Biochemist: Which surface of the target does this minibinder cover?

Structural biologist: A mostly helical face of the terminase small subunit from Streptomycetaceae, where nonpolar patches lie among charged side chains. All the structures and outcomes here come from computation, with none measured at the bench.

Biochemist: The target sequence is: MIADEVRAELDNLAVTSISPGMAAVAVKLAETLDALESGDSPTSQAVVADKLATIMARLRVLAPVKSEGDSVDDIARQRDKRRAEAQSRATGSD

The starting binder is: MSAEEIRREKERLLDEARKLEEKLPDGSPHKRLVDAAIDAVEETDFPTPEDLAALAEIIESVKERQ

Backbone model:
């Protein structure tokens, strides 16, 4: 669903607390697009999608500088654990 | 801009948006756009000046399409 994707991006950008009104607009427009997908005209979809893209672009300008803390401690650790465990399953007995 | 001024501007813009929404044809994409913006801003207790500018921009863009 477009609304789920927009919510995830707003979280990634960390903009909801900075511009709560625009974040809410983006979510409502995405929900409108989800409702329109079910057979409404391509022109209606294009009008709403174009405004959503504009709002998201403005929110990206407002986004704070990304912190290093999030990415440093988990990328290497996460990758090593997931791959090793998925491969072996350790024992697999029984 | 004071909290009181923001609240007054929010209500002014919402009133303008509601009047615009009533004039738009049912099912039009511009009516859907304005309705979504109204709902979003109504849910936002403390919008920023940038949030209000975004609502105002939506209102003006829809009027321009007349």
């Amino acid at each position: 669903m477009i609304a789920d994707e927009v919510r995830a991006e707003l979280d990634n950008l960390a903009v909801t607390s900075i511009s709560p009104g625009m974040a809410a607009v983006a979510v409502k427009l995405a929900e409108t697009l989800d409702a329109l997908e079910s057979g409404d005209s391509p022109t209606s979809q294009a009008v709403v999608a174009d405004k959503l893209a504009t709002i998201m672009a403005r929110l990206r300008v407002l986004a704070p500088v990304k912190s290093e803390g999030d990415s440093v401690d988990d990328i290497a650790r996460q990758r090593d654990k997931r791959r090793a465990e998925a491969q072996s399953r350790a024992t697999g007995s029984d | 801009m004071s909290a009181e001024e923001i609240r007054r501007e929010k209500e002014r813009l919402l009133d303008e948006a509601r009047k615009l929404e009533e004039k738009l044809p049912d099912g039009s994409p511009h009516k859907r756009l304005v309705d979504a913006a109204i709902d979003a801003v109504e849910e936002t207790d403390f919008p920023t000046p940038e949030d209000l500018a975004a609502l105002a921009e939506i209102i003006e863009s829809v009027k321009e399409r007349q």

How do they meet?

Structural biologist: The binder's second helix runs from target S44 and V47 to A24 and K28. Its third helix faces target M22, K51 and R58.

Biochemist: Each round mutates the best binder so far, which we call the reference. Do L33Y and A54L make the starting binder stickier?

Structural biologist: No, it is predicted to be about equally sticky, so neither mutation is kept. In the second helix, Y33 touches target L29 and K51 as leucine does. In the third, L54 reaches beyond target M22 to V25 and I55. Elsewhere, binder A36 gains target L29, but A40 and I58 lose target K28 and K51 respectively, so the changes may cancel.

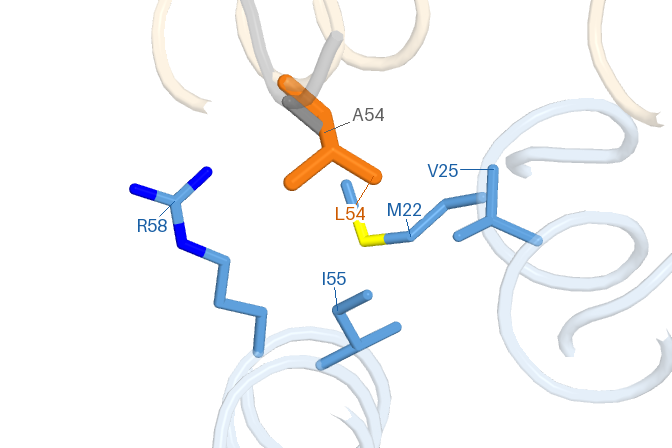
A54L, with the old side chain gray, the new one orange, and target M22, V25, I55 and R58 blue. The close-ups each come from a single predicted structure, whose polar contacts are dashed; the discussion ignores those that don't recur across predictions.

Biochemist: Is R32Y with A54L worth it?

Structural biologist: Probably, yes. A gain in binding is predicted, and this becomes the reference. Position 32, in the second helix, gives up its salt bridge to target D40, while the tyrosine keeps target L36 and adds T32 and S44. L54 again spans target M22, V25 and I55, and binder L33 shifts from target L29 to V47 and V48. Better nonpolar packing is a plausible cause, though neither mutation is tested alone.

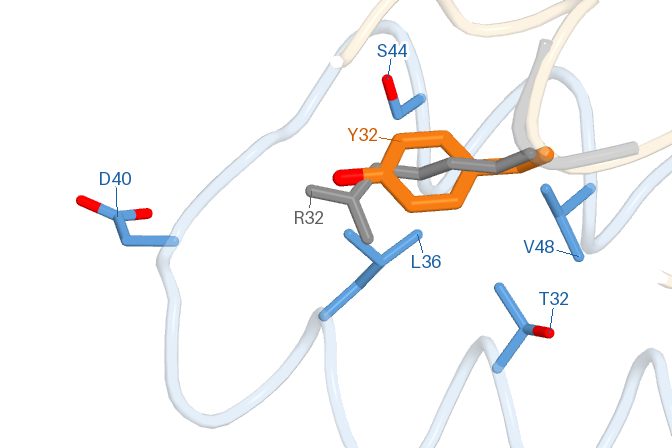
R32Y beside target T32, L36, D40, S44 and V48.

Biochemist: Can you tell me whether L54F with E57R improves or worsens binding?

Structural biologist: It worsens predicted binding greatly. The variant cannot be placed reliably on the target, so its contacts are unknown. In the reference, third-helix E57 pairs with target R58, and an arginine there could turn attraction into repulsion.

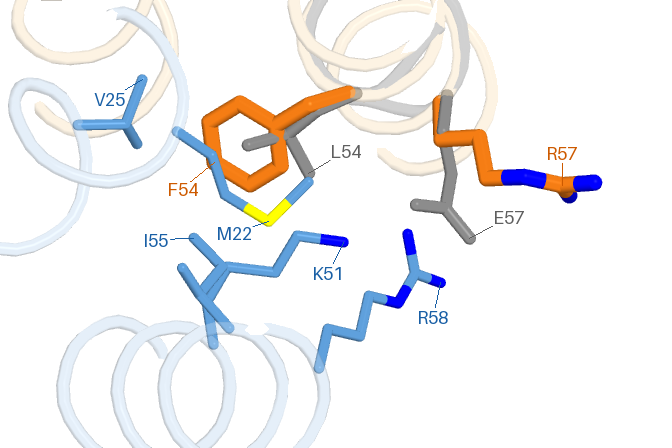
L54F and E57R, laid onto the reference pose, near target M22, V25, K51, I55 and R58.

Biochemist: Say we pair L54F with I58V. Gain, loss, or no real change?

Structural biologist: A large predicted loss. F54 retains leucine's partners and adds target K51, while the shorter V58 in the same helix loses its hold on that lysine. The ring may fit poorly, or the isoleucine may be missed.

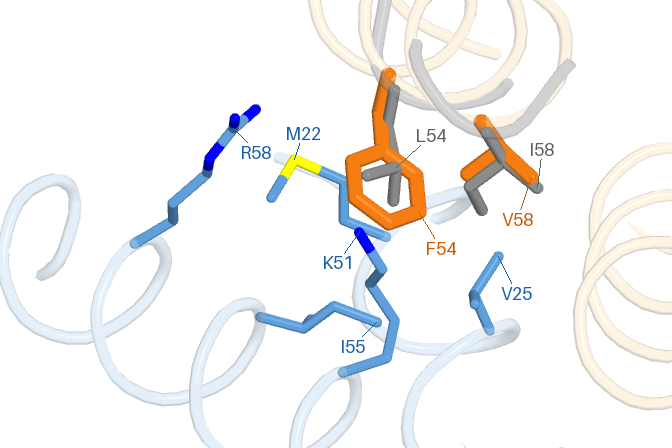
L54F and I58V with target M22, V25, K51, I55 and R58.

Biochemist: Do Y32F and D39S make it a weaker binder?

Structural biologist: No, computed binding is essentially unchanged, and the reference stays. F32 meets target T32, L36 and S44 just as tyrosine does, and S39, further along the second helix, still rests against target K28. Neither the tyrosine hydroxyl nor the aspartate charge appears essential.

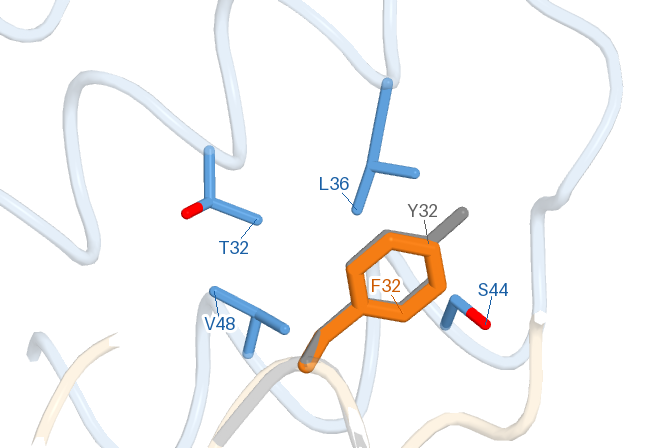
Y32F among target T32, L36, S44 and V48.

Biochemist: Is binding worse or better with P29W and L54E?

Structural biologist: Much worse, by prediction. Early in the second helix, W29 trades target T43 and V47 for L36, Q45 and V48, and hydrogen bonds to S44. E54 gains a salt bridge to target R58 but loses V25, and binder L33 leaves target V47 and V48. The new polar bonds may not repay the cost of shifted packing and a charge on a greasy patch.

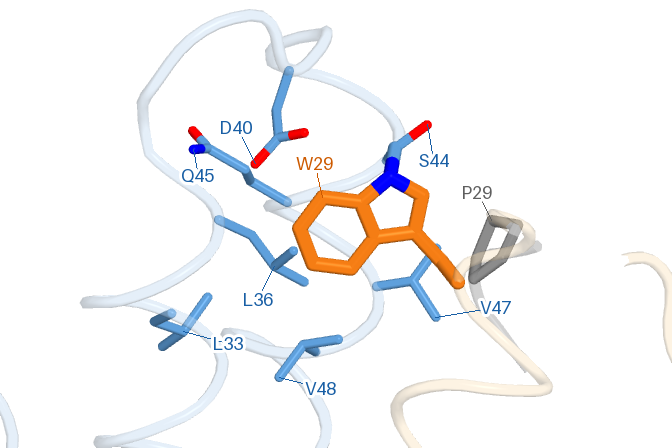
P29W near target L36, S44, Q45, V47 and V48.

Biochemist: Do A36P and E57P make the binder stickier?

Structural biologist: No, it is modelled as far less sticky. P36 adds target T32 to alanine's K28 and L29, but P57 forfeits the bridge to target R58 and only grazes K51. Binder D39 also loses target K28. Both prolines fall within helices, where they probably disrupt backbone hydrogen bonding.

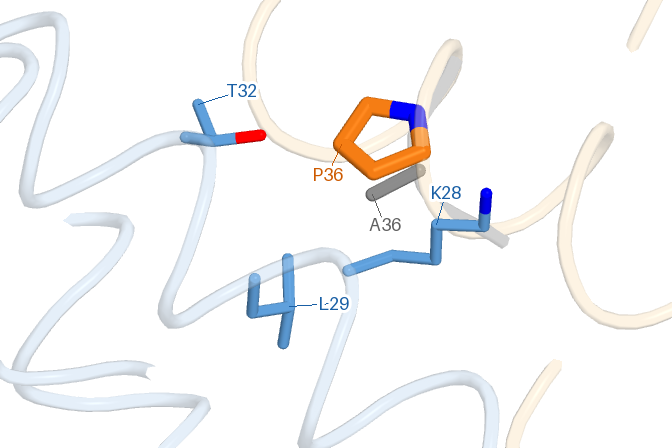
A36P facing target K28, L29 and T32.

Biochemist: What about A40F with D51N? Worth it?

Structural biologist: Probably not; binding is predicted to fall steeply, and no dependable bound arrangement emerges. In the reference, second-helix A40 fits against target A24 and V25, perhaps leaving no room for a ring. Third-helix D51 hydrogen bonds to target S19 and the backbone of G21 and M22. A negative charge suits the start of a helix like that, and asparagine lacks one.

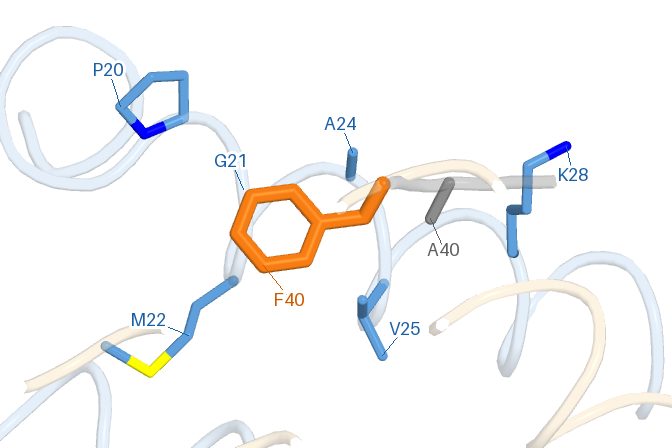
A40F with target P20, G21, M22, A24, V25 and K28.

Biochemist: Do T44L and T48F improve or worsen binding?

Structural biologist: They are expected to worsen it severely. Both lie in the loop between the binder's contacting helices. L44 keeps target P20 but loses G21, while F48, like the threonine before it, only skims the target. Binder D51 stops packing against target S19, so bulkier loop residues may disturb that neighbouring anchor.

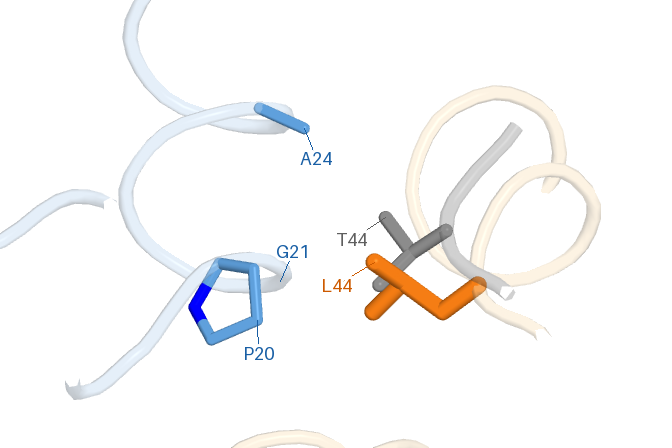
T44L beside target P20, G21 and A24.

Biochemist: Suppose we introduce P29L and Y32R. Gain, loss, or no real change?

Structural biologist: A heavy loss in modelled binding. R32 recovers the salt bridge to target D40 and keeps T32, but gives up L36 and S44. Binder L29 touches target S44 and V48, losing proline's T43 and V47, and binder L33 slips off both valines. The bridge apparently cannot make up for that packing.

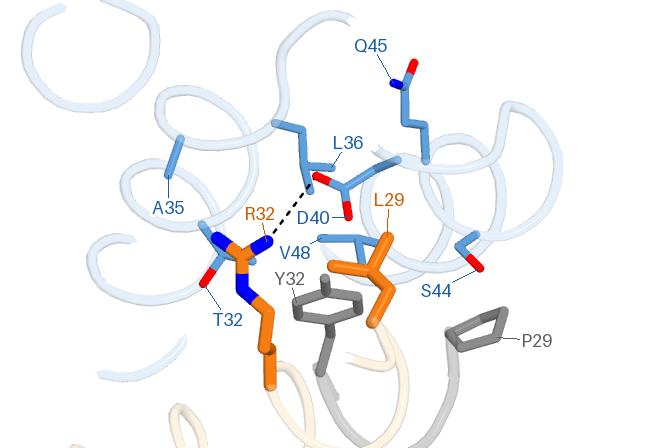
P29L and Y32R near target T32, L36, D40, S44 and V48.

Biochemist: Do Y32Q and T48H weaken the binder?

Structural biologist: Yes, it is predicted to bind far more weakly. Q32 retains only target L36, and H48 just brushes target I18. Binder L33 again loses target V47 and V48, and D51 its packing on target S19. This fits a role for a broad ring at 32, though the loop mutation could contribute.

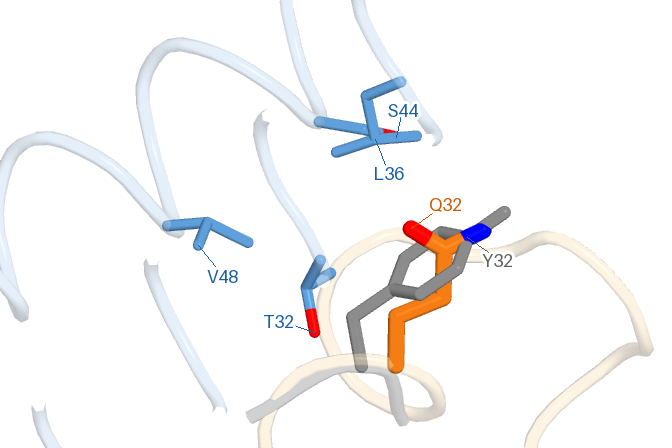
Y32Q with target T32, L36, S44 and V48.

Biochemist: Is binding worse or better with T48I and D51V?

Structural biologist: Far worse in the prediction, with the binder's placement too uncertain to read contacts. T48 is peripheral in the reference, whereas valine cannot make D51's side-chain hydrogen bonds. I suspect D51V, but this pair cannot establish that.

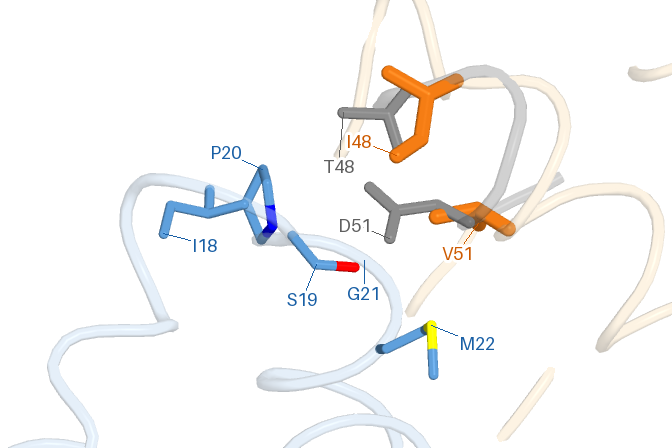
D51V and T48I alongside target I18, S19, P20, G21 and M22.

Biochemist: Do S28D and D39A make it stickier?

Structural biologist: Yes, it is predicted to be stickier, and both mutations join the reference. S28, in the loop before the second helix, grazes target S44, while D28 has no lasting partner. A39 leans on target K28 as aspartate does. These contacts don't explain the gain, although alanine generally favors a helix more than aspartate.

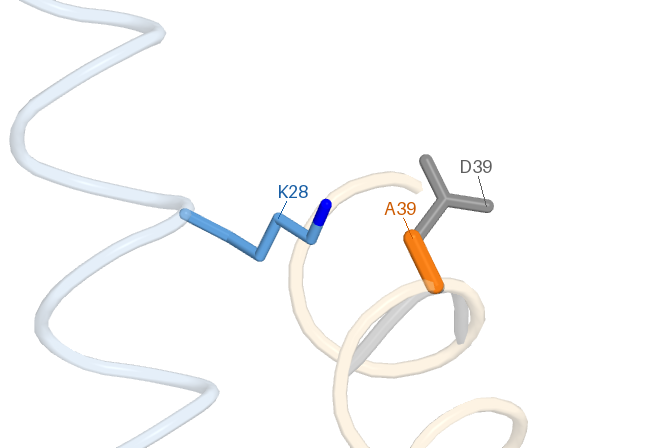
D39A next to target K28.

Biochemist: Would P29A with S61Q be worth it?

Structural biologist: Not for binding; no real change is expected, and neither is kept. A29 holds target S44 and V47 but loses T43. In the third helix, Q61 hydrogen bonds to target K51, where serine has no consistent contact. The effects may offset each other, or both may be small.

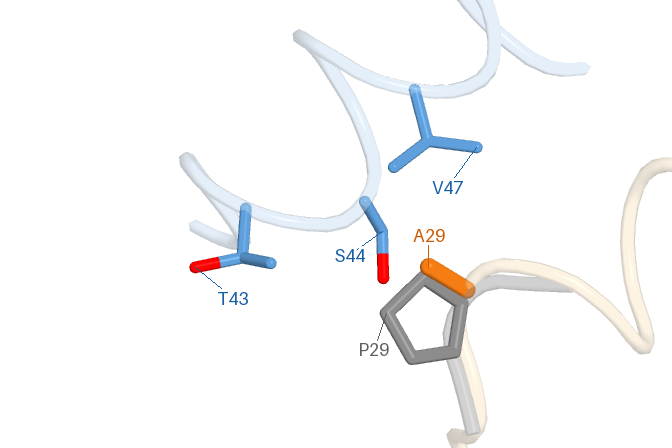
P29A beside target T43, S44 and V47.

Biochemist: Does P29A with H30Y improve or worsen binding?

Structural biologist: It worsens predicted binding. A29 again loses target T43, and neighbouring Y30 loses histidine's faint touch on target V47, although the backbone of binder G27 gains a hydrogen bond to target S44. Against the previous round, either H30Y costs something or S61Q compensates for P29A.

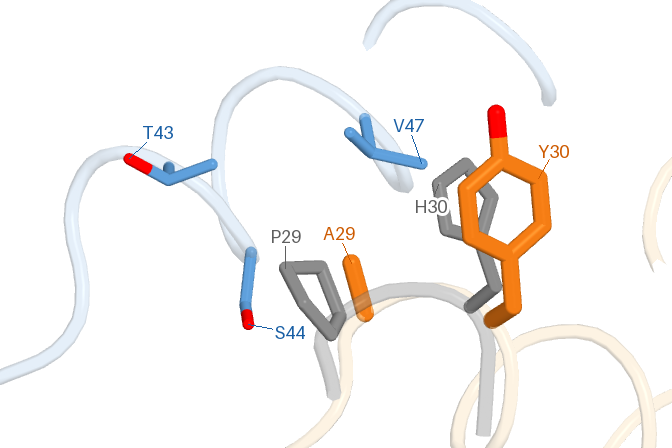
P29A and H30Y with target T43, S44 and V47.

Biochemist: Say we put in P29H and L54I. Gain, loss, or no real change?

Structural biologist: A large computed loss. H29 keeps proline's partners and adds a hydrogen bond to target S44. I54 retains target M22 and V25 but exchanges I55 for R58. Isoleucine branches closer to the backbone and may fit less well, or proline's rigidity may matter; the contacts alone hardly explain so large a drop.

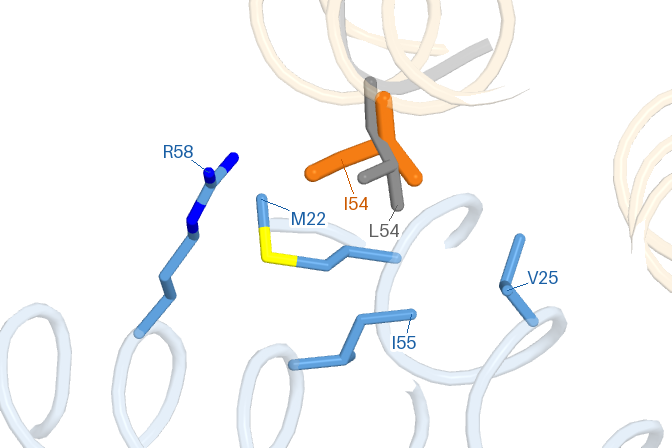
L54I among target M22, V25, I55 and R58.

Biochemist: Which design comes out best overall?

Structural biologist: The one carrying S28D, R32Y, D39A and A54L, predicted to bind far better than the start: MSAEEIRREKERLLDEARKLEEKLPDGDPHKYLVDAAIAAVEETDFPTPEDLALLAEIIESVKERQ

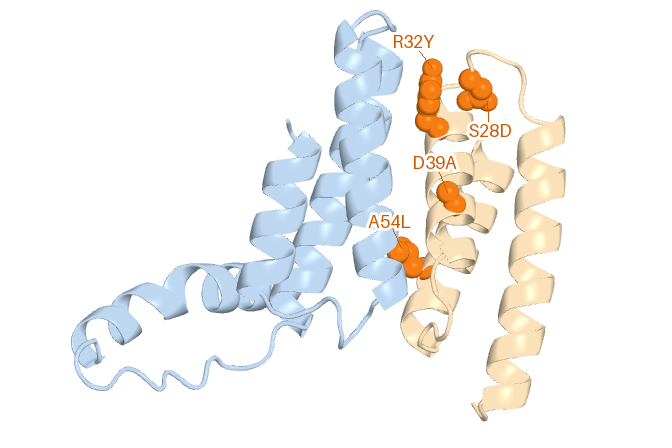
The whole final complex, with the target pale blue, the binder pale orange, and side chains that differ from the start as orange spheres.

Biochemist: So what does this target want from a binder?

Structural biologist: The predictions favor an aromatic ring at binder position 32, against target T32, L36, S44 and V48. In the final design that tyrosine also hydrogen bonds to target D40, though phenylalanine appears tolerated. They favor leucine at 54 over target M22, V25 and I55, with binder P29 and L33 packing around target V47, and small alanines at 36, 39 and 40 along the target helix bearing K28.

The favored designs also keep their polar anchors: binder D51 at target S19, G21 and M22, E43 with target K28, and E57 with target R58. Binder T44 covers target P20 and G21, and I58 rests on target K51.

Since the mutations come in pairs, individual blame is tentative. Still, the predictions disfavor prolines inside the helices, bulky replacements at 29, 40, 44 and 48, losing the acids at 51 and 57, and phenylalanine, glutamate or isoleucine at 54. An added hydrogen bond or salt bridge does not by itself promise better predicted binding, particularly when nonpolar packing is given up.